A tryptophan sits on a strand of our target, a bacterial DUF4258 domain-containing protein. It shares the binding site with a tyrosine on another strand and with helices rich in charged side chains.

Here is the target: MLKIAWIHSCVRKSKYYFSKHADQERQNDELIFEEVEEALLSARIIEHYKDTGRGESCLTVGFTNSGKPIHMVCGKRGSWLAVVTVYIPRPPKFKTIYERGKK

And here is our starting binder, an antibody Fv: VH: EVQLVQSGAEVKKPGESLKISCKGSGYTFSYSSIAWVRQMPGKGLEWMGMIRISTSLIRYSPSFQGQVTISADKSITTAYLQWSSLKASDTAMYYCARTNQNVPYMLDYWGQGTLVTVSS VL: DIVMTQTPLSSPVTLGQPASISCRSSQSVEPPPENIFLSWLQQRPGQPPRLLIYKASNRASGVPDRFSGSGAGTDFTLKISRVEAEDVGVYYCMQTLAGLFTFGGGTKVEIK

Predicted starting complex, target first:
């Protein structure tokens, strides 16, 4: 199971990368690389996802230095942290930044 | 327009201290990192280290760890490279460069360089 | 440290002819296949370096299409399809894996 301490360590060591999808989603939300890095360093894990063939992953929530909440799906790919998806949590999909909304 | 303007050329003696600067403008300074690169006369490029402005995290090249200090002052959008005691072998051109705000580790803008000459 | 080896050291080229520059890394710079931490820089005489190519094959803004990059794993190539007088300078590959940057030794392109 992924641990937040490991995620933070990878970010501090620059041993992480964004997937093509995460880069596109980040840019679509007008989030710059540094804002996502800020959020990763303050992140907490709020959901865990089982390995279905590409490794285990988790949903994290973190905040930019300006206070903007960001969701990041993080996975382990070898010894690297992969940022698989990045987005700003919004209703109705998320009721709060910590809780999924009704589908 | 994005600009990185470096402090002027320096002529120093061995053992003296020095702090050179790189002032960013035309973008939000805290949204980038600043890297420092050395080029000795007639030689290639050497990465010295980088500061992530938003988090103040500093990464040094192993070759330069303990040899220089990298810092920044967000309030005046300026990054610094400093030596406590210069050596003649520190004679070189020093460049700063910023990372792109959207593509990690893409050094998209470079300063004009600061020539440092250390001689007795 | 990841060592970057460039060949040739010097590439004299007839104006209008192609140039090809190789860069080899001591270990892979693409931990997943789609994220290649390799860039190419140009340094014209007396000028600071300029970004040409990032992620091995993407041209930076304002870079003419006569410049192209290719490669994967440990072997990368920069090509100039038709060398112009303004292309004189030194070209460097640069790896950025794990936020630790190293440069190749440089390839001097000159008109013969």
């Amino acid at each position: 199971m992924l641990k937040i301490a490991w995620i933070h360590s990878c970010v501090r060591k620059s041993k992480y990368y964004f997937s093509k999808h995460a880069d596109q989603e980040r840019q679509n939300d007008e989030l710059i690389f540094e804002e996502v890095e800020e959020a990763l360093l303050s992140a907490r894990i709020i959901e865990h996802y089982k390995d279905t063939g590409r490794g285990e992953s988790c949903l994290t929530v973190g905040f930019t230095n300006s206070g903007k909440p960001i969701h990041m799906v993080c996975g382990k790919r070898g010894s690297w942290l992969a940022v698989v998806t990045v987005y700003i949590p919004r209703p109705p999909k998320f009721k709060t930044i910590y809780e999924r909304g009704k589908k | 327009e994005v600009q990185l303007v470096q402090s002027g050329a320096e002529v120093k003696k061995p053992g003296e201290s020095l702090k050179i600067s790189c002032k960013g403008s035309g973008y939000t300074f805290s949204y980038s990192s600043i890297a420092w690169v050395r080029q000795m006369p007639g030689k290639g490029l050497e990465w010295m280290g980088m500061i992530r402005i938003s988090t103040s995290l500093i990464r040094y090249s192993p070759s330069f760890q303990g040899q220089v200090t990298i810092s920044a002052d967000k309030s005046i959008t300026t990054a610094y490279l400093q030596w406590s005691s210069l050596k003649a072998s520190d004679t070189a051109m020093y460049y700063c460069a910023r990372t792109n705000q959207n593509v990690p580790y893409m050094l998209d803008y470079w300063g004009q360089g600061t020539l440092v000459t250390v001689s007795s | 440290d990841i060592v970057m080896t460039q060949t040739p050291l010097s590439s004299p080229v007839t104006l209008g002819q192609p140039a090809s520059i190789s860069c080899r890394s001591s270990q892979s710079v693409e931990p997943p296949p789609e994220n290649i931490f390799l860039s190419w820089l140009q340094q014209r005489p007396g000028q600071p370096p300029r970004l040409l190519i990032y992620k091995a094959s993407n041209r930076a803004s304002g870079v003419p299409d006569r410049f192209s990059g290719s490669g994967a794993g440990t072997d990368f190539t920069l090509k100039i399809s038709r060398v112009e007088a303004e292309d004189v300078g030194v070209y460097y590959c640069m790896q950025t894996l794990a936020g630790l940057f190293t440069f190749g030794g440089g390839t001097k392109v000159e008109i013969k």

Every structure and effect we discuss is a computed prediction, untested at the bench. Numbering runs sequentially along each chain, and binder residues are marked heavy or light.

At the outset, the heavy chain loops cover the target's R12 to S14, R26, and the stretch from I32 to L41. The light chain meets the target's Y17, K20 and W80. Each step makes one substitution in the current lead, meaning the best design so far, and is judged against it.

## Step 1: heavy P104K

Heavy P104K, in CDR-H3, has a neutral predicted effect. The proline rests against the target's F33. Lysine keeps that contact, reaches the target's Y16 and hydrogen bonds to its backbone. Perhaps the cost of ordering a flexible side chain cancels the gain. The starting design remains the current lead.

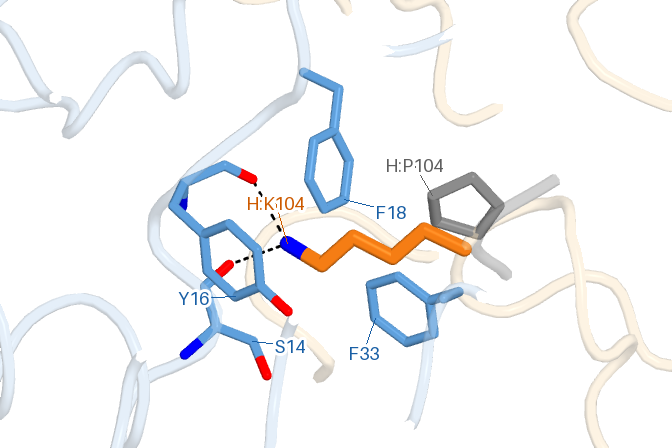
Heavy P104K, with the old side chain in gray, the new one in orange, and target residues S14, Y16, F18 and F33 in blue. Only one of the repeated predictions is pictured each time, with dashes for its possible hydrogen bonds; the text counts only contacts that most of the models share.

## Step 2: light P32D

Light P32D, in CDR-L1, is predicted to stabilize the complex greatly. Aspartate lies against the target's Y17, as proline does, and neighboring light P31 now touches that ring too. Meanwhile, heavy T55 and L57 lose contact with the target's L41 and R12, respectively.

These shifts hardly explain so large an effect. Removing a proline may let the loop settle differently, or a negative charge may suit a surface bearing lysines, though no new salt bridge appears. We carry this substitution forward.

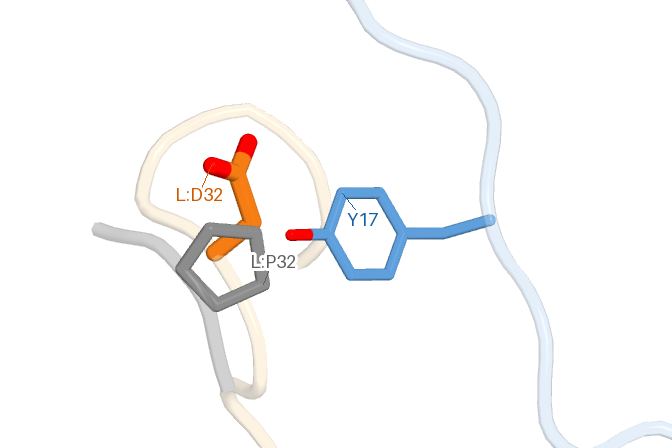
Light P32D beside the target's Y17.

## Step 3: heavy Q101M

For heavy Q101M, in CDR-H3, the predicted effect is strongly negative. Glutamine packs against the target's I32 while its backbone hydrogen bonds to the backbone of F33. Methionine preserves the bond but gives up the packing, and heavy S54 loses its hydrogen bond to the target's E34. New contacts, from heavy Y105 to target F33 and from light F37 to target Y17, apparently cannot compensate. Glutamine stays.

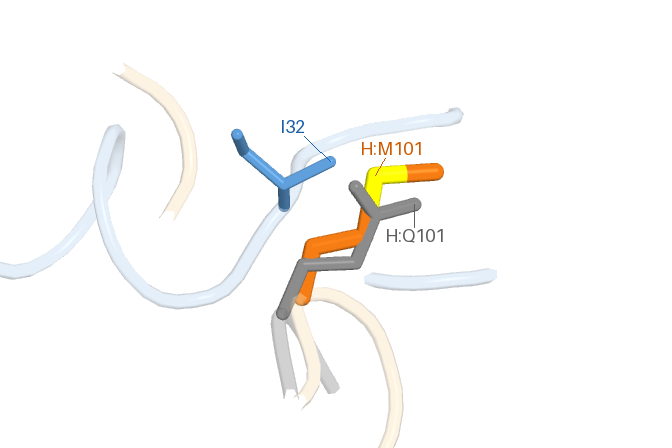
Heavy Q101M with the target's I32.

## Step 4: light D32M

Light D32M is predicted to destabilize the complex severely. With aspartate, this position touches the target's Y17. With methionine, the binder cannot be placed reliably, so we have no new contacts to interpret. A longer, uncharged side chain may suit this loop poorly, and we keep the aspartate.

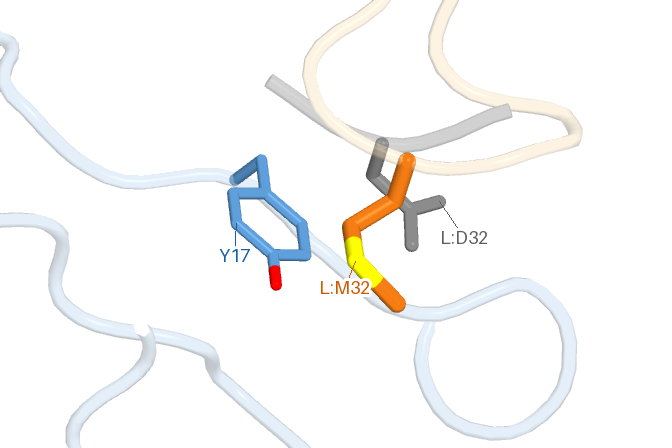
Light D32M and the target's Y17.

## Step 5: heavy Q101F

Heavy Q101F has a large negative predicted effect. Phenylalanine retains both the packing against the target's I32 and the backbone bond to F33, so those alone are not enough.

Elsewhere, light K55 gains a salt bridge to target D23, light F37 meets target Y17, and light A98 takes over from light P31 against target W80. As with methionine, heavy S54 loses its bond to target E34. A large hydrophobic group here may shift how the whole Fv sits. The current lead is unchanged.

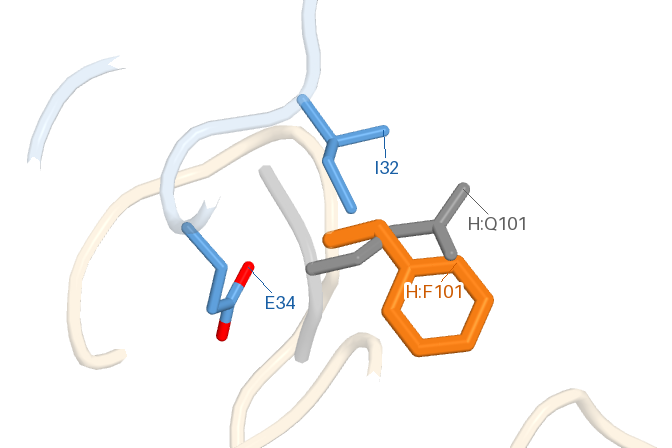
Heavy Q101F with target residues I32 and E34.

## Step 6: light D32W

With light D32W, the predicted effect is sharply negative. The aspartate against the target's Y17 gives way to a bulky ring system, and the modelled arrangement is too uncertain to read. Together with methionine, this suggests that the position prefers something small or acidic to something large and hydrophobic. Aspartate stays.

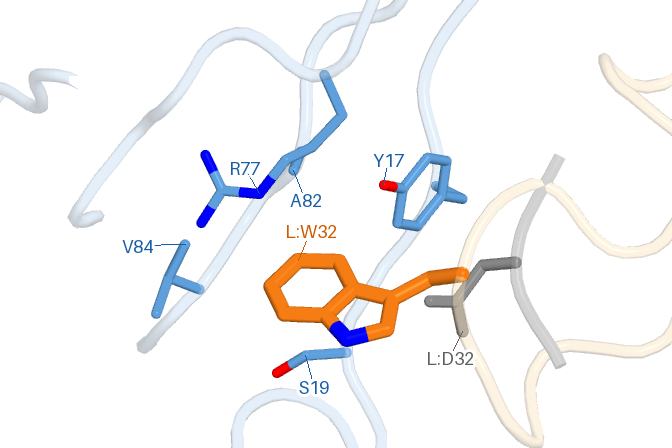
Light D32W with target residues Y17, S19, R77, A82 and V84.

## Step 7: heavy Y31K

Heavy Y31K, in CDR-H1, is predicted to destabilize the complex substantially. Either side chain touches the target's I32, and the variant even adds contacts from heavy L57 to target R12 and from light F37 to target Y17. The contacts therefore leave the result unexplained. Plausibly, a broad aromatic ring covers isoleucine better than a thin, charged chain can. We retain the tyrosine.

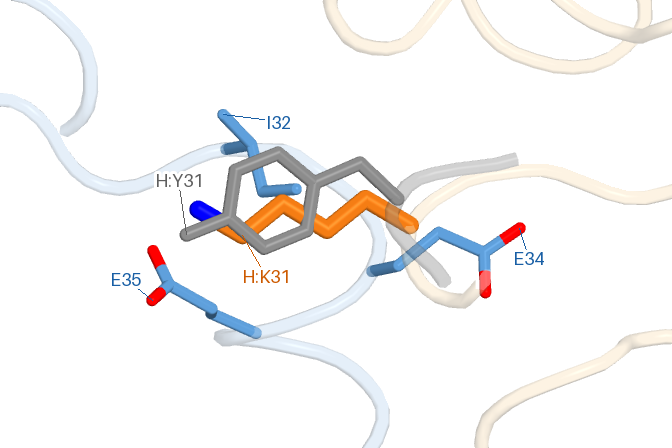
Heavy Y31K with target residues I32, E34 and E35.

## Step 8: light E34Y

The predicted effect of light E34Y, in CDR-L1, is positive. Glutamate contacts only the target's K20. Tyrosine spreads across the target's S19, K20 and D23 and hydrogen bonds to D23, while heavy T55 regains target L41.

The likely advantage is that tyrosine offers a flat packing surface and a hydroxyl that can donate to a carboxylate, which glutamate would tend to repel. This variant becomes the current lead.

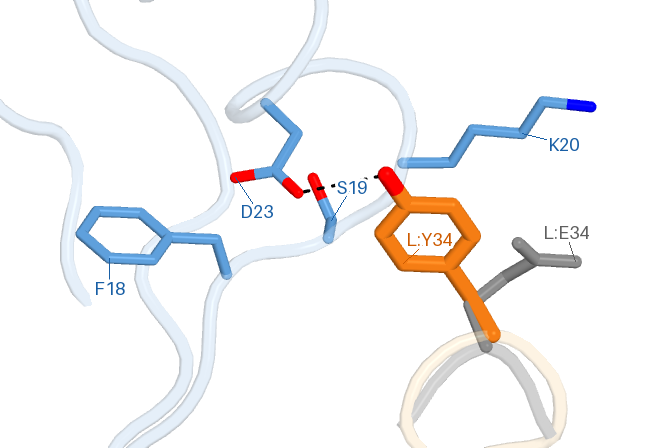
Light E34Y alongside target residues F18, S19, K20 and D23.

## Step 9: heavy S32G

Heavy S32G, in CDR-H1, leaves predicted stability about where it is. Serine and glycine both merely graze the target's E34. Heavy R59 gains a hydrogen bond to target S14, while heavy R52 and S54 give up some contact with the target's E37, E38 and N65. The serine side chain seems to contribute little, but the substitution is not carried forward.

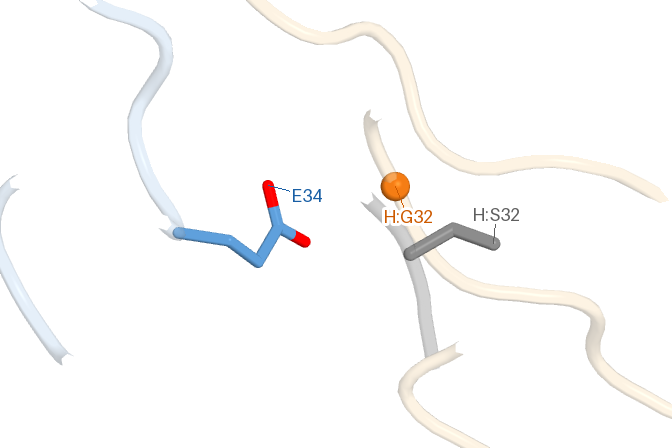
Heavy S32G near the target's E34.

## Step 10: light A98G

Light A98G, in CDR-L3, is predicted to destabilize the complex. Alanine only brushes the target's K13, S14, K15 and W80, and glycine no longer reaches K15. The losses spread further: light P31 leaves target W80, light D32 leaves target Y17, and heavy R59 drops its bond to the backbone of target R12. Glycine's flexibility may loosen a loop that supports its neighbors. We keep the alanine.

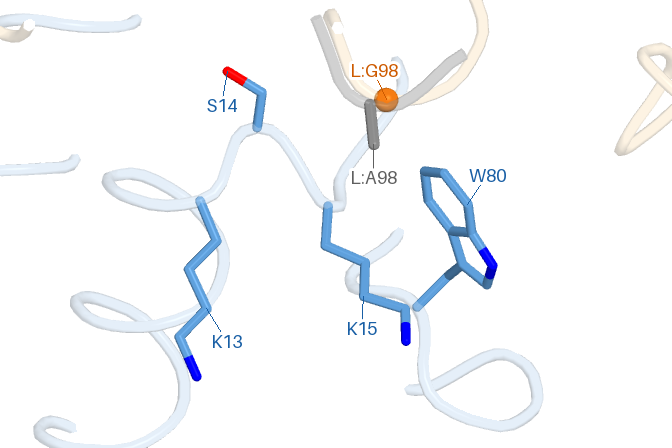
Light A98G with target residues K13, S14, K15 and W80.

## Step 11: heavy M106E

For heavy M106E, in CDR-H3, the prediction is essentially unchanged. Neither residue makes lasting contact with the target, which probably explains why the new charge is tolerated. Heavy R52 gains a hydrogen bond to the backbone of target V11, and heavy R59 loses its bond to that of R12. The current lead stands.

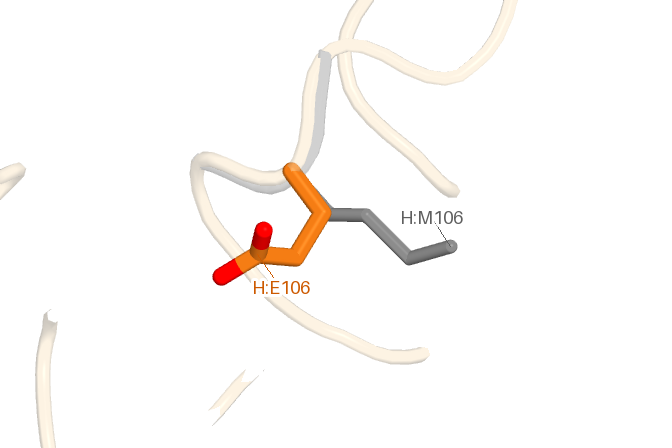
Heavy M106E, with no target residue close enough to be drawn.

## Step 12: light Y34D

Light Y34D has a negative predicted effect. Aspartate touches the target's K20 but gives up tyrosine's packing against S19 and D23, along with the hydrogen bond. Both acidic residues tried here thus show the same limited contact, suggesting that reach and a hydrogen bond donor matter more than a charge opposite to the lysine's. Tyrosine stays.

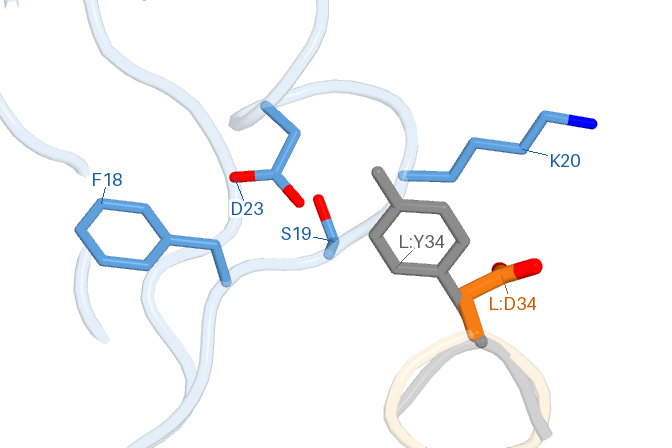
Light Y34D alongside target residues F18, S19, K20 and D23.

## Step 13: light P31I

Light P31I, in CDR-L1, is predicted to stabilize the complex. Isoleucine has the same partners as proline, the target's Y17 and W80. Light D32 actually loses its contact with target Y17, and heavy R59 its bond to the backbone of target R12, so no added contact explains the gain. A branched hydrophobic side chain may simply fit those aromatic rings more snugly. The substitution joins the current lead.

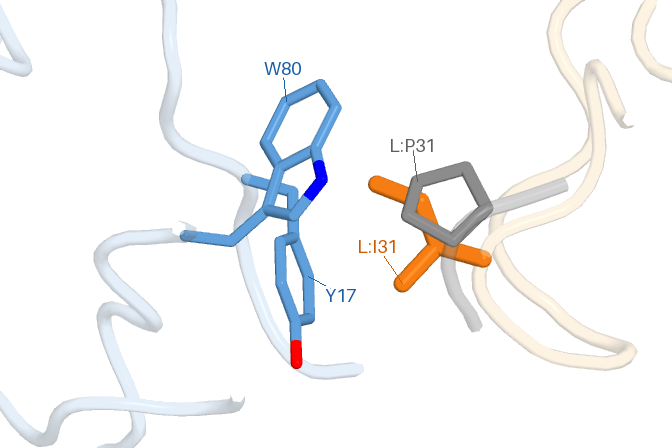
Light P31I with the target's Y17 and W80.

## Step 14: heavy Q101P

The predicted effect of heavy Q101P is neutral. Proline maintains the packing against the target's I32 and the backbone bond to F33, although heavy S54 loses hydrogen bonds to target E38 and N65.

Glutamine's amide therefore looks dispensable. Compact proline may fit where methionine and phenylalanine do not, though we saw those in an earlier lead. We stay with glutamine.

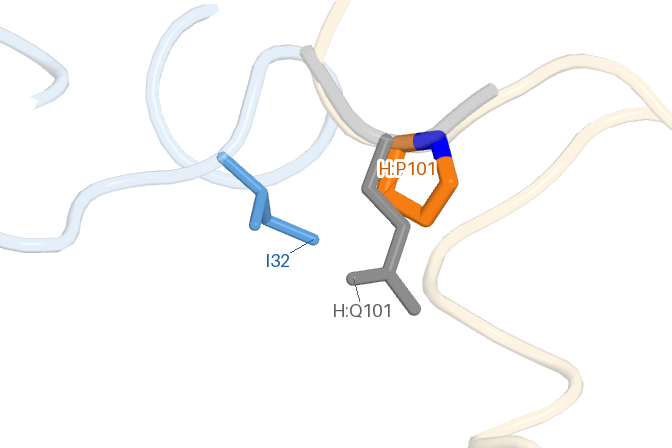
Heavy Q101P beside the target's I32.

## Step 15: heavy P104K

Heavy P104K, now paired with the altered light chain, again makes no appreciable predicted difference. Lysine keeps proline's contact with the target's F33 and adds packing and a hydrogen bond at Y16. Heavy R52 also bonds to the backbone of target R12. Extra contacts need not mean greater predicted stability, and proline remains.

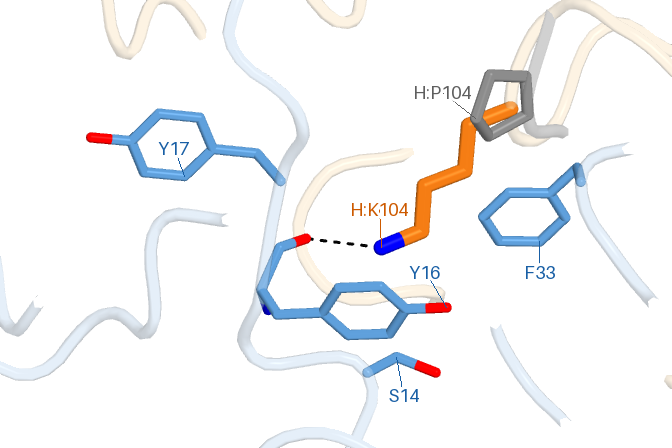
Heavy P104K with target residues S14, Y16, Y17 and F33.

## Step 16: heavy S30R

Heavy S30R, in CDR-H1, is predicted neither to stabilize nor to destabilize the complex. Serine skims the target's E34. Arginine skims E38 as well but forms no salt bridge, and heavy S54 loses its hydrogen bond to target E38. Merely placing a positive charge near these acids seems insufficient, so the current lead holds.

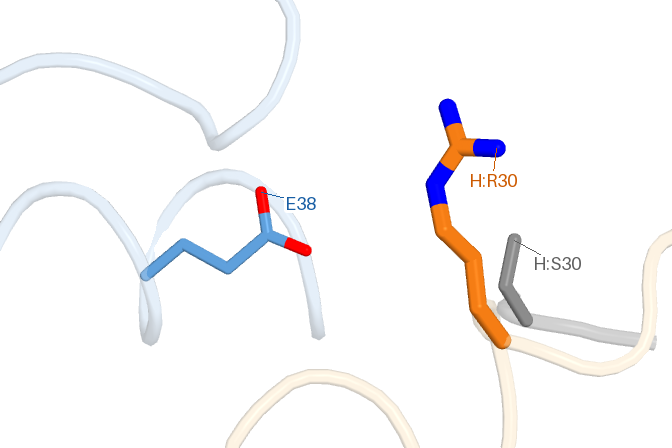
Heavy S30R near the target's E38.

## What this target wants

The best design overall is the lead from step 13, which combines light P31I, P32D and E34Y with an unchanged heavy chain. Together, these substitutions are predicted to stabilize the complex greatly relative to the start, and the interface is modelled with confidence.

Here is its sequence: VH: EVQLVQSGAEVKKPGESLKISCKGSGYTFSYSSIAWVRQMPGKGLEWMGMIRISTSLIRYSPSFQGQVTISADKSITTAYLQWSSLKASDTAMYYCARTNQNVPYMLDYWGQGTLVTVSS VL: DIVMTQTPLSSPVTLGQPASISCRSSQSVEIDPYNIFLSWLQQRPGQPPRLLIYKASNRASGVPDRFSGSGAGTDFTLKISRVEAEDVGVYYCMQTLAGLFTFGGGTKVEIK

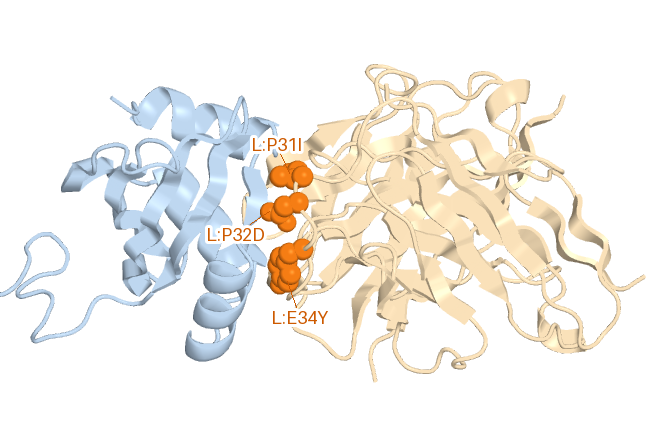
The whole final complex, with the target in pale blue, the binder in pale orange, and side chains that differ from the start as orange spheres.

On the light chain, the predictions favor a branched hydrophobic residue at 31 against the target's Y17 and W80, and tyrosine at light 34 to cover target S19 and K20 and bond to D23. They strongly favor aspartate at light 32, perhaps indirectly, since it no longer packs against Y17 in the final complex. Light N35 and L97 complete the cover of the aromatic patch.

On the heavy chain, they favor tyrosine at 31 and glutamine or proline at 101, both against the target's I32. Heavy R52 makes a salt bridge to target E37, and heavy S33, S54, R59, N102 and Y105 supply hydrogen bonds, though none of these is tested by substitution.

The predictions argue against methionine or large aromatics at light 32 and heavy 101, acids at light 34, lysine at heavy 31 and glycine at light 98. They are indifferent to the substitutions tried at heavy 30, 32, 104 and 106. Above all, they favor a CDR-L1 that fits the target's Y17, W80 and the stretch from S19 to D23.